The target was the lasso peptide biosynthesis B2 protein from Solirubrobacterales.

Target sequence: MRRRPEIADARAAWWTWRAVRDVRAQLRAGAVRDVRVPAPPAVPERAGRAVRLILRRESPSCFERSLVLQRWLAAQGQPVDLIVGTEGGARGNFTAHAWLDGESQPDGHRYVEMLRLAP

Starting minibinder sequence: MKKKERKKIVRKQRDNLQALRAIIDVYEVYYEAKEKGDKKEAKKMRKELKRLFKGLLASLEEDLKEFEENGDEDSPEYKELREQRDKVKEILRK

Backbone model:
């Protein structure tokens, strides 16, 4: 029986596009703790490449990206925490960033963890 | 500045604000529970959050100044940054 990996990638991509828009709308309308990322399709793990491609193209915020990717990974049996951290302070050079536990931080940033959200 | 550079700055500040918003949304629930039981800890957390928003405000002001120095005040990106700055100022007044 032949596999249809292009269809799986397309389903994952379409889901990601929709999920980013849905999450944005929810974040505009309500509290962060009430956001529910829609369930991804049941497709093989390799379709995660399509998820990451769409996340790059749609230019979501780092928090929106992390929420969507966290939901995808949880559905693949790979639950990871979402971390929000800050660097710098009132003197300037302030940055806040969101990422998933285990991701590398580019350019030597040293964020202080402020928030950790389980999937 | 080029359009690409203006959009990158806005994205950076959108990321900052949304990340801090996530922190405050979660801490507001935690803060309400702590205020009923431990006002000293709640005051400490409020002070910490205020410090973070002051840092964001300084960053926004710096980016707004850069737009002004480059003559980009008419751009939609400048308008968005100004709106974010005003929102952060309102948060800090409370």
């Amino acid at each position: 029986m032949r596999r249809r990996p292009e269809i799986a990638d397309a389903r994952a991509a379409w889901w990601t596009w929709r999920a980013v828009r849905d999450v944005r709308a929810q974040l505009r309308a309500g509290a962060v703790r009430d956001v529910r990322v829609p369930a991804p399709p049941a497709v093989p793990e390799r379709a995660g490449r399509a998820v990451r491609l769409i996340l790059r193209r749609e230019s979501p915020s780092c928090f929106e990206r992390s929420l969507v990717l966290q939901r995808w990974l949880a559905a693949q049996g790979q639950p990871v925490d979402l971390i929000v951290g800050t660097e710098g302070g009132a003197r300037g050079n302030f940055t806040a960033h969101a990422w998933l536990d285990g991701e590398s931080q580019p350019d030597g940033h040293r964020y202080v963890e402020m928030l950790r959200l389980a999937p | 500045m080029k359009k690409k550079e203006r959009k990158k700055i806005v994205r950076k500040q959108r990321d900052n604000l949304q990340a801090l918003r996530a922190i405050i949304d979660v801490y507001e629930v935690y803060y309400e529970a702590k205020e009923k039981g431990d006002k000293k800890e709640a005051k400490k957390m409020r002070k910490e959050l205020k410090r973070l928003f002051k840092g964001l405000l300084a960053s926004l002001e710096e980016d707004l100044k850069e737009f002004e120095e480059n003559g980009d005040e008419d751009s939609p990106e400048y308008k968005e940054l100004r709106e974010q700055r005003d929102k952060v100022k309102e948060i800090l007044r409370k």

All structures and binding effects described here were inferred by computation, and none was measured.

## Mutant 1

The binder swaps Asp25 to Glu in helix 1 and Arg51 to Thr in helix 2 read as a loss in predicted affinity. Glu25 kept the aspartate's packing against target Ala31 and Val32 and its hydrogen bond to the Val32 backbone. Position 51 only grazed the target before and after, while binder Arg21 gained contact with target Val32. These contacts did not explain the loss, and the starting design remained the baseline.

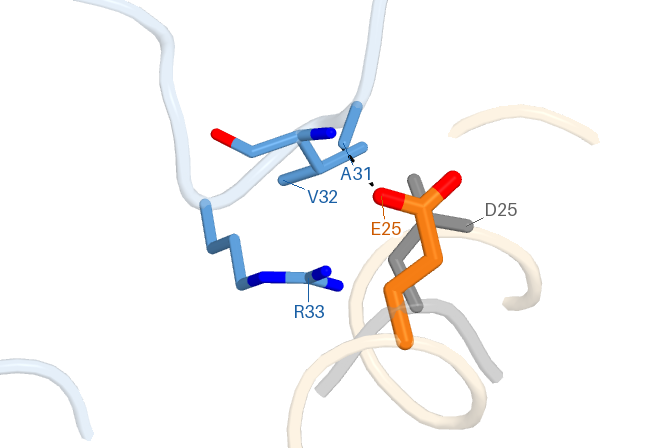
Asp25 to Glu beside target Ala31, Val32 and Arg33, with the old side chain in gray, the new one in orange and target residues in blue. These views use one predicted model apiece and draw its polar contacts as dashes; only those that persist from model to model count as bonds in the text.

## Mutant 2

Against the baseline, Leu20 to Ile in helix 1 and Leu56 to Val in helix 2 were predicted to leave a far poorer binder. Both positions still touched target Phe94, but the binder shifted and its Asn16 lost contact with that ring. Side chains that branch close to the backbone may have fitted around the ring less well than leucine.

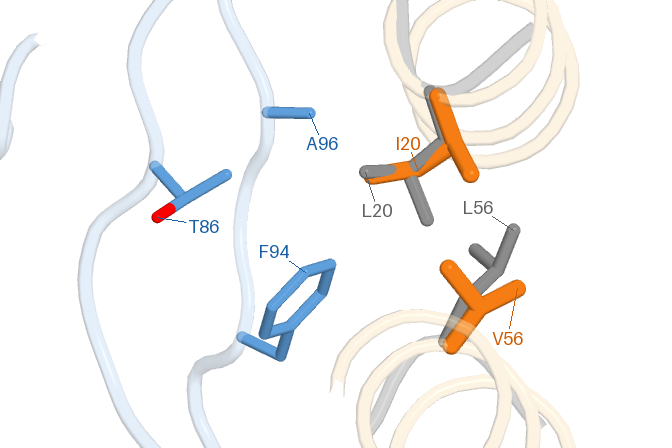
Leu20 to Ile and Leu56 to Val, with target Thr86, Phe94 and Ala96.

## Mutant 3

The binder with Val26 to His in helix 1 and Ser59 to Leu in helix 2 was predicted to outbind the baseline. Val26 had rested on target Leu115, whereas histidine also reached Val32, Arg33 and Leu117. Binder Ser59 had scarcely met target Phe94, whereas leucine packed against both it and Gly92.

The larger side chains plausibly buried more nonpolar surface, outweighing the contacts that binder Ala22 and Leu52 lost with target Val32 and Thr86, respectively. Their contributions could not be separated, and both swaps entered the baseline.

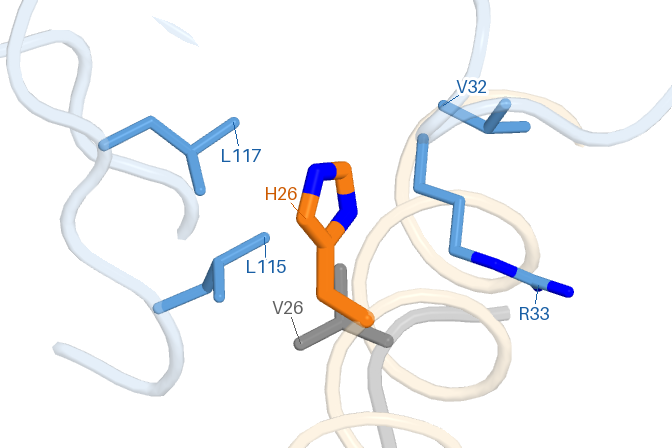
Val26 to His, with target Val32, Arg33, Leu115 and Leu117.

## Mutant 4

The computed change in binding for Ala22 to Gln and Asp25 to Arg, both in helix 1, was a large decrease. Gln22 stayed against target Phe63. Arg25 still touched target Val32 but gave up the aspartate's hydrogen bond to that backbone and its salt bridge with target Arg33. Binder Arg21 also lost its bond to the target Leu27 backbone. The missing polar links and a positive charge near Arg33 probably contributed.

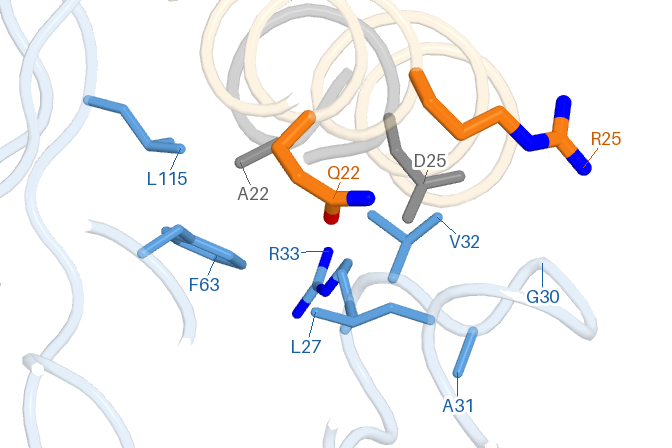
Ala22 to Gln and Asp25 to Arg, with target residues including Leu27, Val32, Arg33 and Phe63.

## Mutant 5

As for Leu49 to Phe and Leu59 to Met, both in helix 2, the binder ended up with weaker predicted binding. Leu49 had only brushed target Met114, and phenylalanine found no lasting contact. Met59 covered target Gly92 and Phe94 as leucine had. Binder Asp25 lost its hydrogen bond to the target Val32 backbone, but contacts at the swapped sites offered no clear cause.

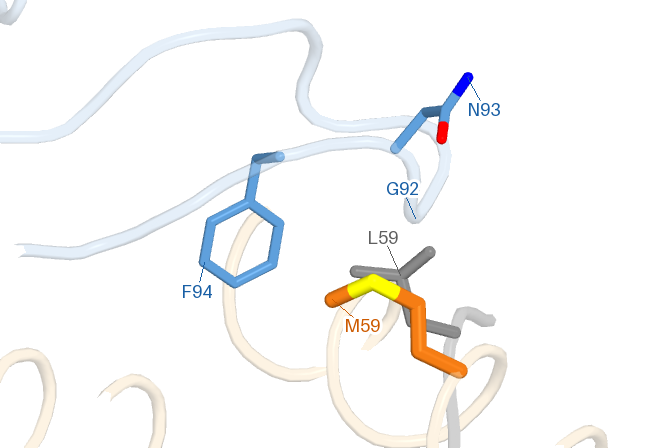
Leu59 to Met, with target Gly92, Asn93 and Phe94.

## Mutant 6

When it came to Ala22 to Ile in helix 1 and Gly55 to Glu in helix 2, modelled binding got worse. Ile22 added target Val32 to the existing Phe63 contact. Glu55 packed against target Ala90, which glycine had hardly reached, and hydrogen-bonded to its backbone. However, binder Asp15 lost its packing and backbone bond with target Cys62, and binder Gln18 lost its bond to target Glu64. The added bulk may have disturbed contacts worth more than those it created.

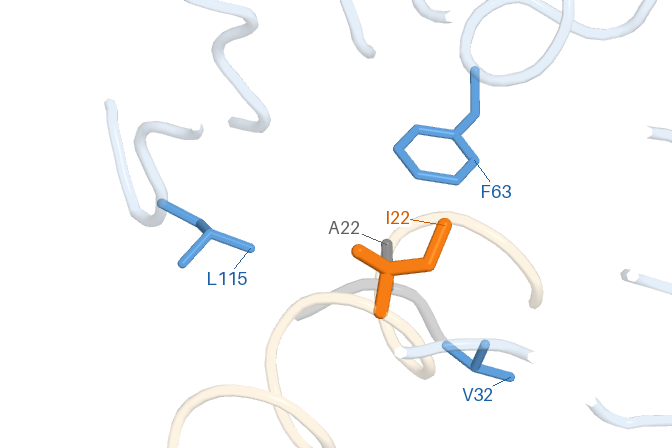
Ala22 to Ile, with target Val32, Phe63 and Leu115.

## Mutant 7

Arg11 to Tyr and Asn16 to Asp, both in helix 1, read as a large loss in predicted affinity. Tyr11 lay against target Ser59, which arginine had only skimmed. Asn16 had packed against target Phe94 and hydrogen-bonded to the Ala96 backbone; aspartate traded both for a bond to target Thr95. Binder Leu52 and Leu59 also lost contact with target Phe94 and Gly92, respectively. Replacing a neutral amide with a charged group that cannot donate hydrogen bonds may have unsettled this patch.

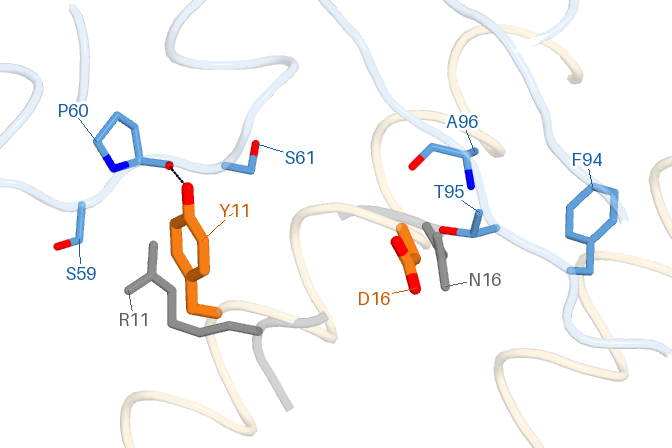
Asn16 to Asp and Arg11 to Tyr, with target residues including Ser59, Phe94, Thr95 and Ala96.

## Mutant 8

Against the baseline, Asn16 to Met in helix 1 and Leu52 to Asn in helix 2 were predicted to make a much poorer binder. Met16 touched target Phe94, Thr95 and Ala96 but lacked asparagine's hydrogen bond to the Ala96 backbone. Asn52 stayed on target Phe94, putting a polar amide where leucine had offered hydrocarbon. Either mismatch could have accounted for the loss.

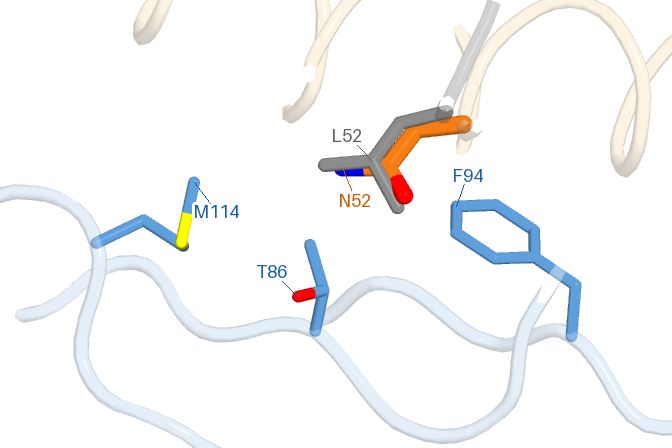
Leu52 to Asn, with target Thr86, Phe94 and Met114.

## Mutant 9

The binder with Ala19 to Gly and Asp25 to Phe, both in helix 1, fell far below the baseline in predicted binding. The Ala19 methyl group had sat against target Ala96, which glycine hardly reached; glycine also tends to destabilize helices. Phe25 kept contact with target Val32 but could form neither aspartate's backbone hydrogen bond there nor its salt bridge with target Arg33. Both swaps plausibly carried a cost.

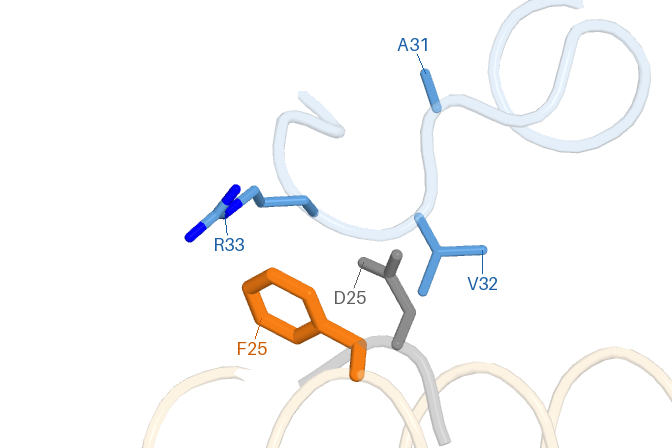
Asp25 to Phe, with target Ala31, Val32 and Arg33.

## Mutant 10

The computed change in binding for Asp25 to Glu and Val29 to Tyr, both in helix 1, was negligible. Glu25 preserved the packing and backbone bond with target Val32, though not the salt bridge with target Arg33. Tyr29 lay against Arg33 as valine had, while binder His26 lost contact with it. The salt bridge therefore appeared dispensable in this setting, unless tyrosine compensated. Neither swap was kept.

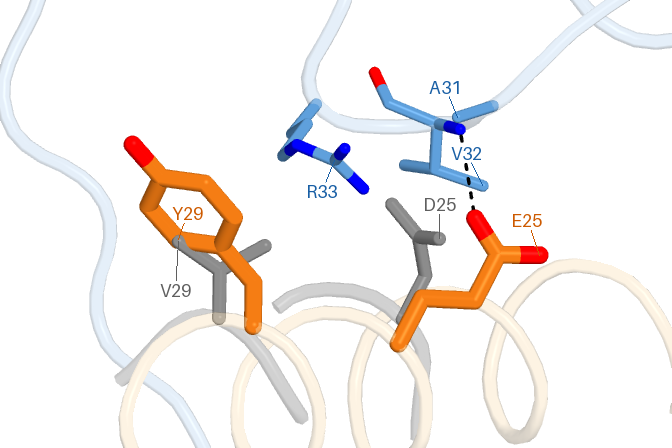
Asp25 to Glu and Val29 to Tyr, with target Ala31, Val32 and Arg33.

## Mutant 11

As for Arg11 to Gln in helix 1 and Leu56 to Phe in helix 2, the binder was expected to bind worse. Gln11 hydrogen-bonded to the backbone of target Pro60, which arginine had only grazed. Phe56 kept leucine's contact with target Phe94, but binder Leu59 came away from target Gly92. The larger ring may have disturbed nearby packing, although neither swap was tested alone.

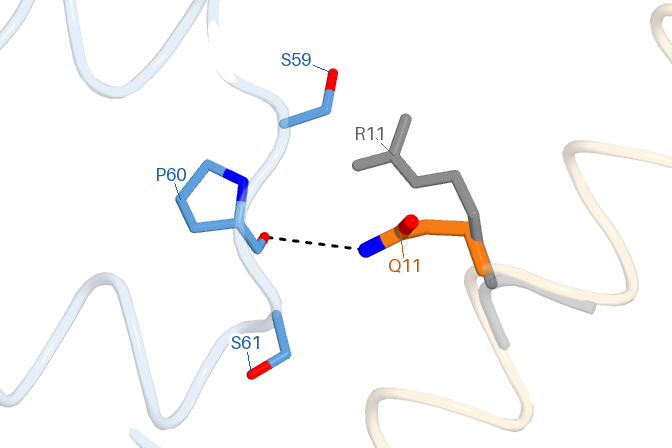
Arg11 to Gln, with target Ser59, Pro60 and Ser61.

## Mutant 12

With Val29 to Asp in helix 1 and Leu59 to Gln in helix 2, modelled binding stayed about where it was. Asp29 replaced valine's packing against target Arg33 with a salt bridge. Gln59 lost target Gly92 but stayed on Phe94 and hydrogen-bonded to its backbone, and binder Leu52 regained target Thr86. The new polar bonds may have roughly balanced the lost packing and the cost of shedding water. The baseline was unchanged.

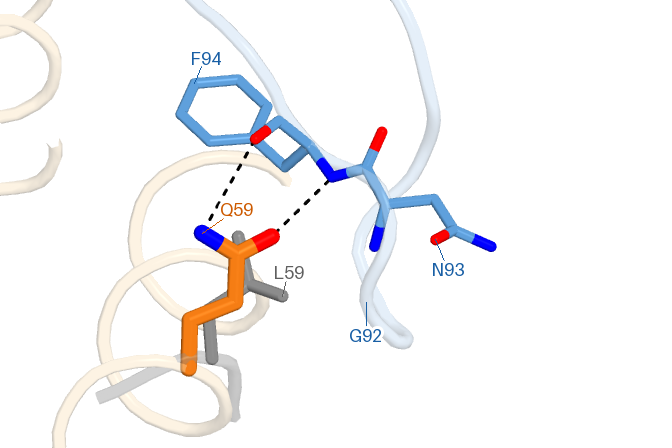
Leu59 to Gln, with target Gly92, Asn93 and Phe94.

## Mutant 13

Gln18 to His and Ile23 to Val, both in helix 1, read as a gain in predicted affinity. Gln18 had hydrogen-bonded to target Ser61 and Glu64. Histidine kept only the Ser61 bond but packed against target Leu27 and Ser61 as well as Glu64. Val23 retained isoleucine's contacts with target Val84 and Met114 and added Leu115, while binder Arg14 settled against target Ser61.

A flat ring able to hydrogen-bond, combined with a smaller hydrophobic side chain, may have seated the helix more closely. Neither swap could be credited alone, and both were carried into the baseline.

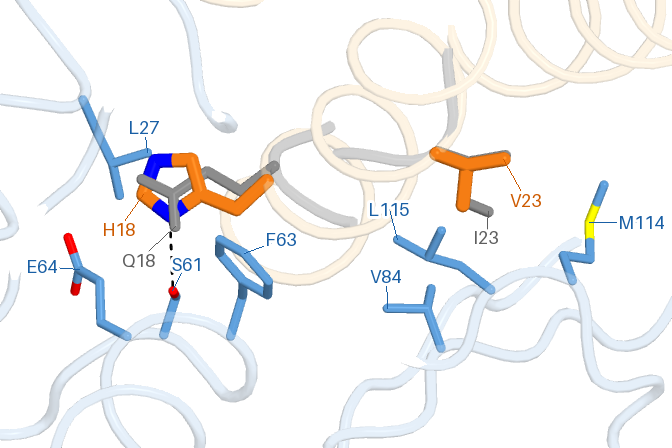
Gln18 to His and Ile23 to Val, with target Leu27, Ser61, Phe63, Glu64, Val84, Met114 and Leu115.

## Mutant 14

Against the new baseline, Asn16 to Gln and Arg21 to His, both in helix 1, were predicted to leave a far weaker binder. The longer amide still touched target Phe94 but bonded to its backbone instead of that of Ala96, and binder Leu59 lost contact with Phe94. His21 stayed on target Val32 without arginine's hydrogen bonds to the Leu27 and Gly30 backbones. Side-chain reach probably mattered at both sites.

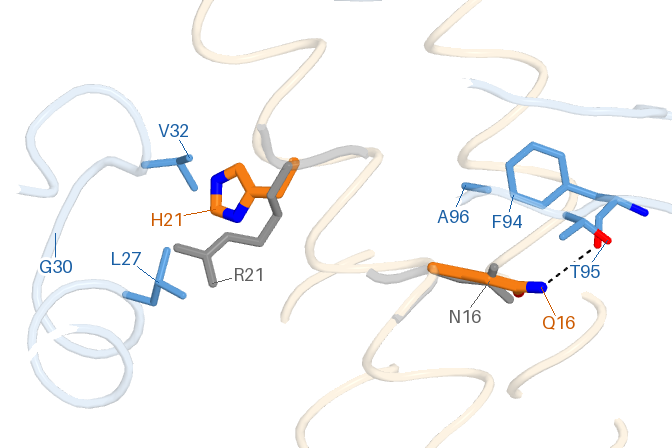
Asn16 to Gln and Arg21 to His, with target Leu27, Gly30, Val32, Phe94, Thr95 and Ala96.

## Mutant 15

The binder with Asp15 to Ile and Asn16 to Trp, both in helix 1, was predicted to underperform the baseline by a wide margin. Ile15 touched target Ser61, Cys62 and Ala96, while Trp16 spread over target Thr86, Phe94, Thr95 and Ala96 and bonded to the Phe94 backbone. The original hydrogen bonds to the Cys62 and Ala96 backbones disappeared, the binder shifted, and its Arg14 and His18 left target Ser61. Broader packing apparently could not replace well-placed polar groups.

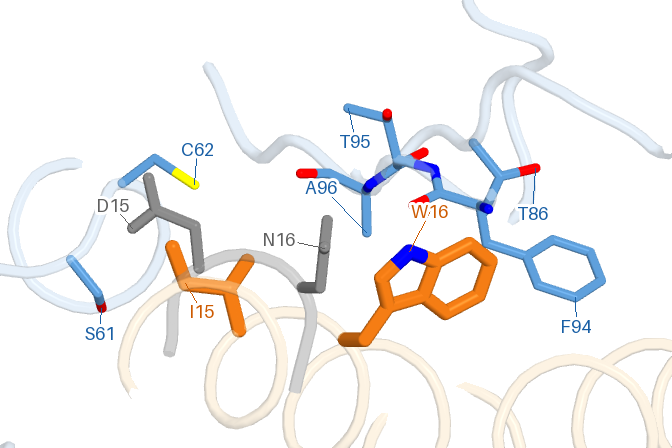
Asn16 to Trp and Asp15 to Ile, with target Ser61, Cys62, Thr86, Phe94, Thr95 and Ala96.

## Mutant 16

The computed change in binding for Lys12 to Gly and Arg14 to Ile, both in helix 1, was a steep decrease. Glycine lost lysine's marginal contacts with target Phe94 and Thr95, and Ile14 only brushed target Ser61, where arginine had packed. Binder Asp25 regained its salt bridge with target Arg33. These modest changes did not explain the size of the loss, although glycine may have weakened the helix.

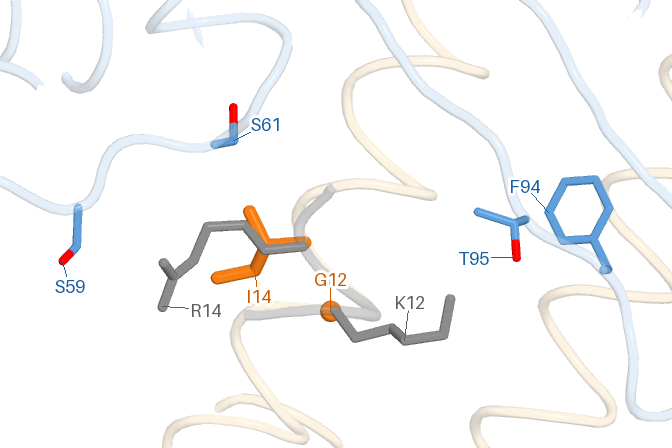
Arg14 to Ile and Lys12 to Gly, with target Ser59, Ser61, Phe94 and Thr95.

## Mutant 17

As for Asn16 to Glu and His18 to Ala, both in helix 1, the binder ended up with far weaker predicted binding. It could not be placed reliably on the target, so its new contacts were unknown. In the baseline, Asn16 had engaged target Phe94 and Ala96, and His18 had engaged target Leu27, Ser61 and Glu64. Adding charge and length at one site while removing the ring at the other may have undermined both patches.

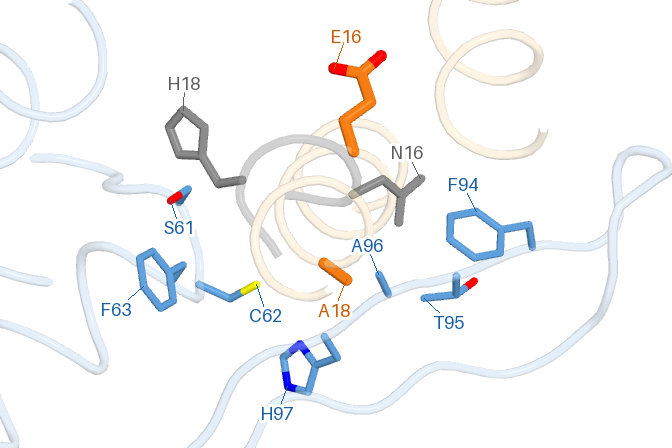
His18 to Ala and Asn16 to Glu, laid onto the baseline's pose, with target residues including Ser61, Phe63, Phe94 and Ala96.

## Mutant 18

When it came to Asp15 to Tyr in helix 1 and Leu56 to Val in helix 2, modelled binding got much worse. The bound arrangement was again too uncertain to assign contacts. Asp15 had packed against target Cys62 and hydrogen-bonded to its backbone, a fit that bulky tyrosine was unlikely to reproduce. Leu56 had only skimmed target Phe94 in this baseline, but valine there had also accompanied the large loss in mutant 2 and could have contributed.

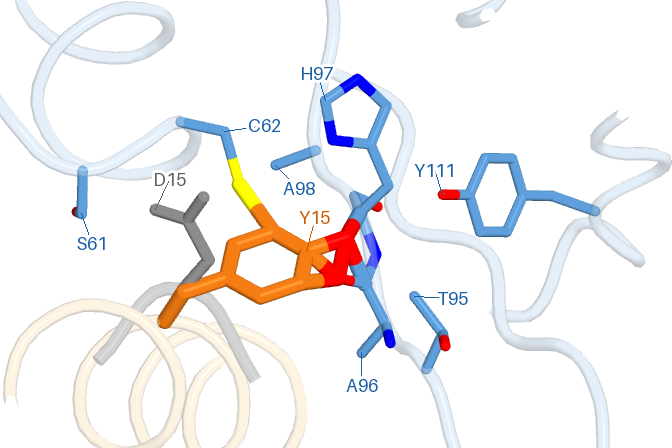
Asp15 to Tyr, with target residues including Ser61, Cys62, Ala96, His97 and Tyr111.

## Mutant 19

Asn16 to Gln in helix 1 and Leu52 to Thr in helix 2 read as a large loss in predicted affinity. This time Gln16 kept the bond to the target Ala96 backbone, but it packed against Thr95 and Ala96 instead of Phe94. Thr52 retained target Phe94 and lost Met114. Binder Leu59 also left Phe94, and binder Asp25 lost its bond to the target Val32 backbone. Thinner coverage of the Phe94 ring may have been costly even with the Ala96 bond intact. Neither swap was kept.

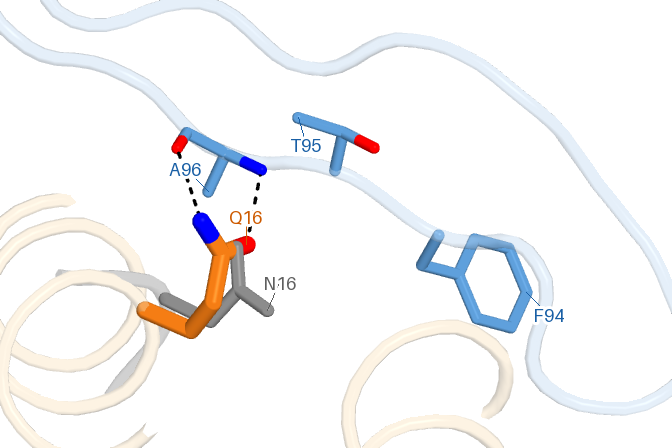
Asn16 to Gln, with target Phe94, Thr95 and Ala96.

## Final design and target preferences

The best design was mutant 13, which carried Gln18 to His, Ile23 to Val, Val26 to His and Ser59 to Leu. It was predicted to bind far better than the starting design, and its interface was modelled with confidence.

Final sequence: MKKKERKKIVRKQRDNLHALRAVIDHYEVYYEAKEKGDKKEAKKMRKELKRLFKGLLALLEEDLKEFEENGDEDSPEYKELREQRDKVKEILRK

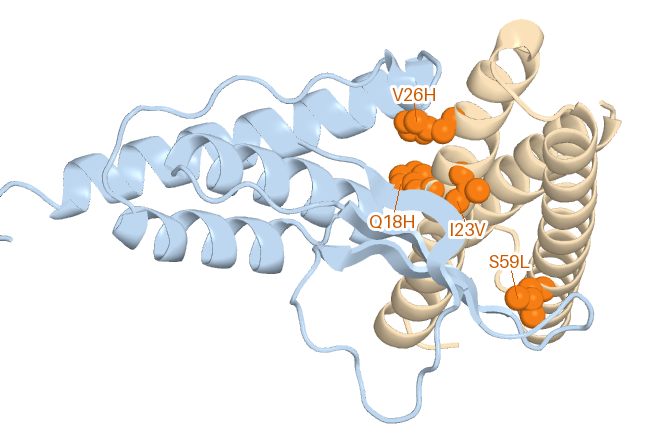
The whole final complex, with the target in pale blue, the binder in pale orange and side chains that differ from the start as orange spheres.

The predictions favored a binder whose first helix anchored itself through hydrogen bonds to the target backbone: Asp15 to target Cys62, Asn16 to target Ala96, Arg21 to target Leu27 and Gly30, and Asp25 to target Val32. Because swaps came in pairs, preferences at single positions remained inferences. The best supported was a short, neutral amide at position 16, since every mutant with Asp, Met, Gln, Trp or Glu there had far weaker predicted binding.

Around these anchors, the predictions favored small nonpolar side chains, with Ala19 on target Ala96, Ala22 on target Phe63, and Val23 among target Val84, Met114 and Leu115. Histidines at 18 and 26 broadened the packing, and binder Arg14 rested on target Ser61. Leucines at 20, 52 and 59 covered target Phe94, with binder Leu56 nearby. Position 29, facing target Arg33, appeared more tolerant, accepting Tyr or Asp in the pairs tested, the latter alongside Gln59.

The predictions argued against trading the polar anchors for hydrophobic bulk, placing a positive charge at 25, enlarging Ala22, introducing glycine into helix 1, putting a polar residue at 52 or replacing Leu56. Added contacts were favored only when the hydrogen bonds to the target backbone and the packing around target Phe94 survived.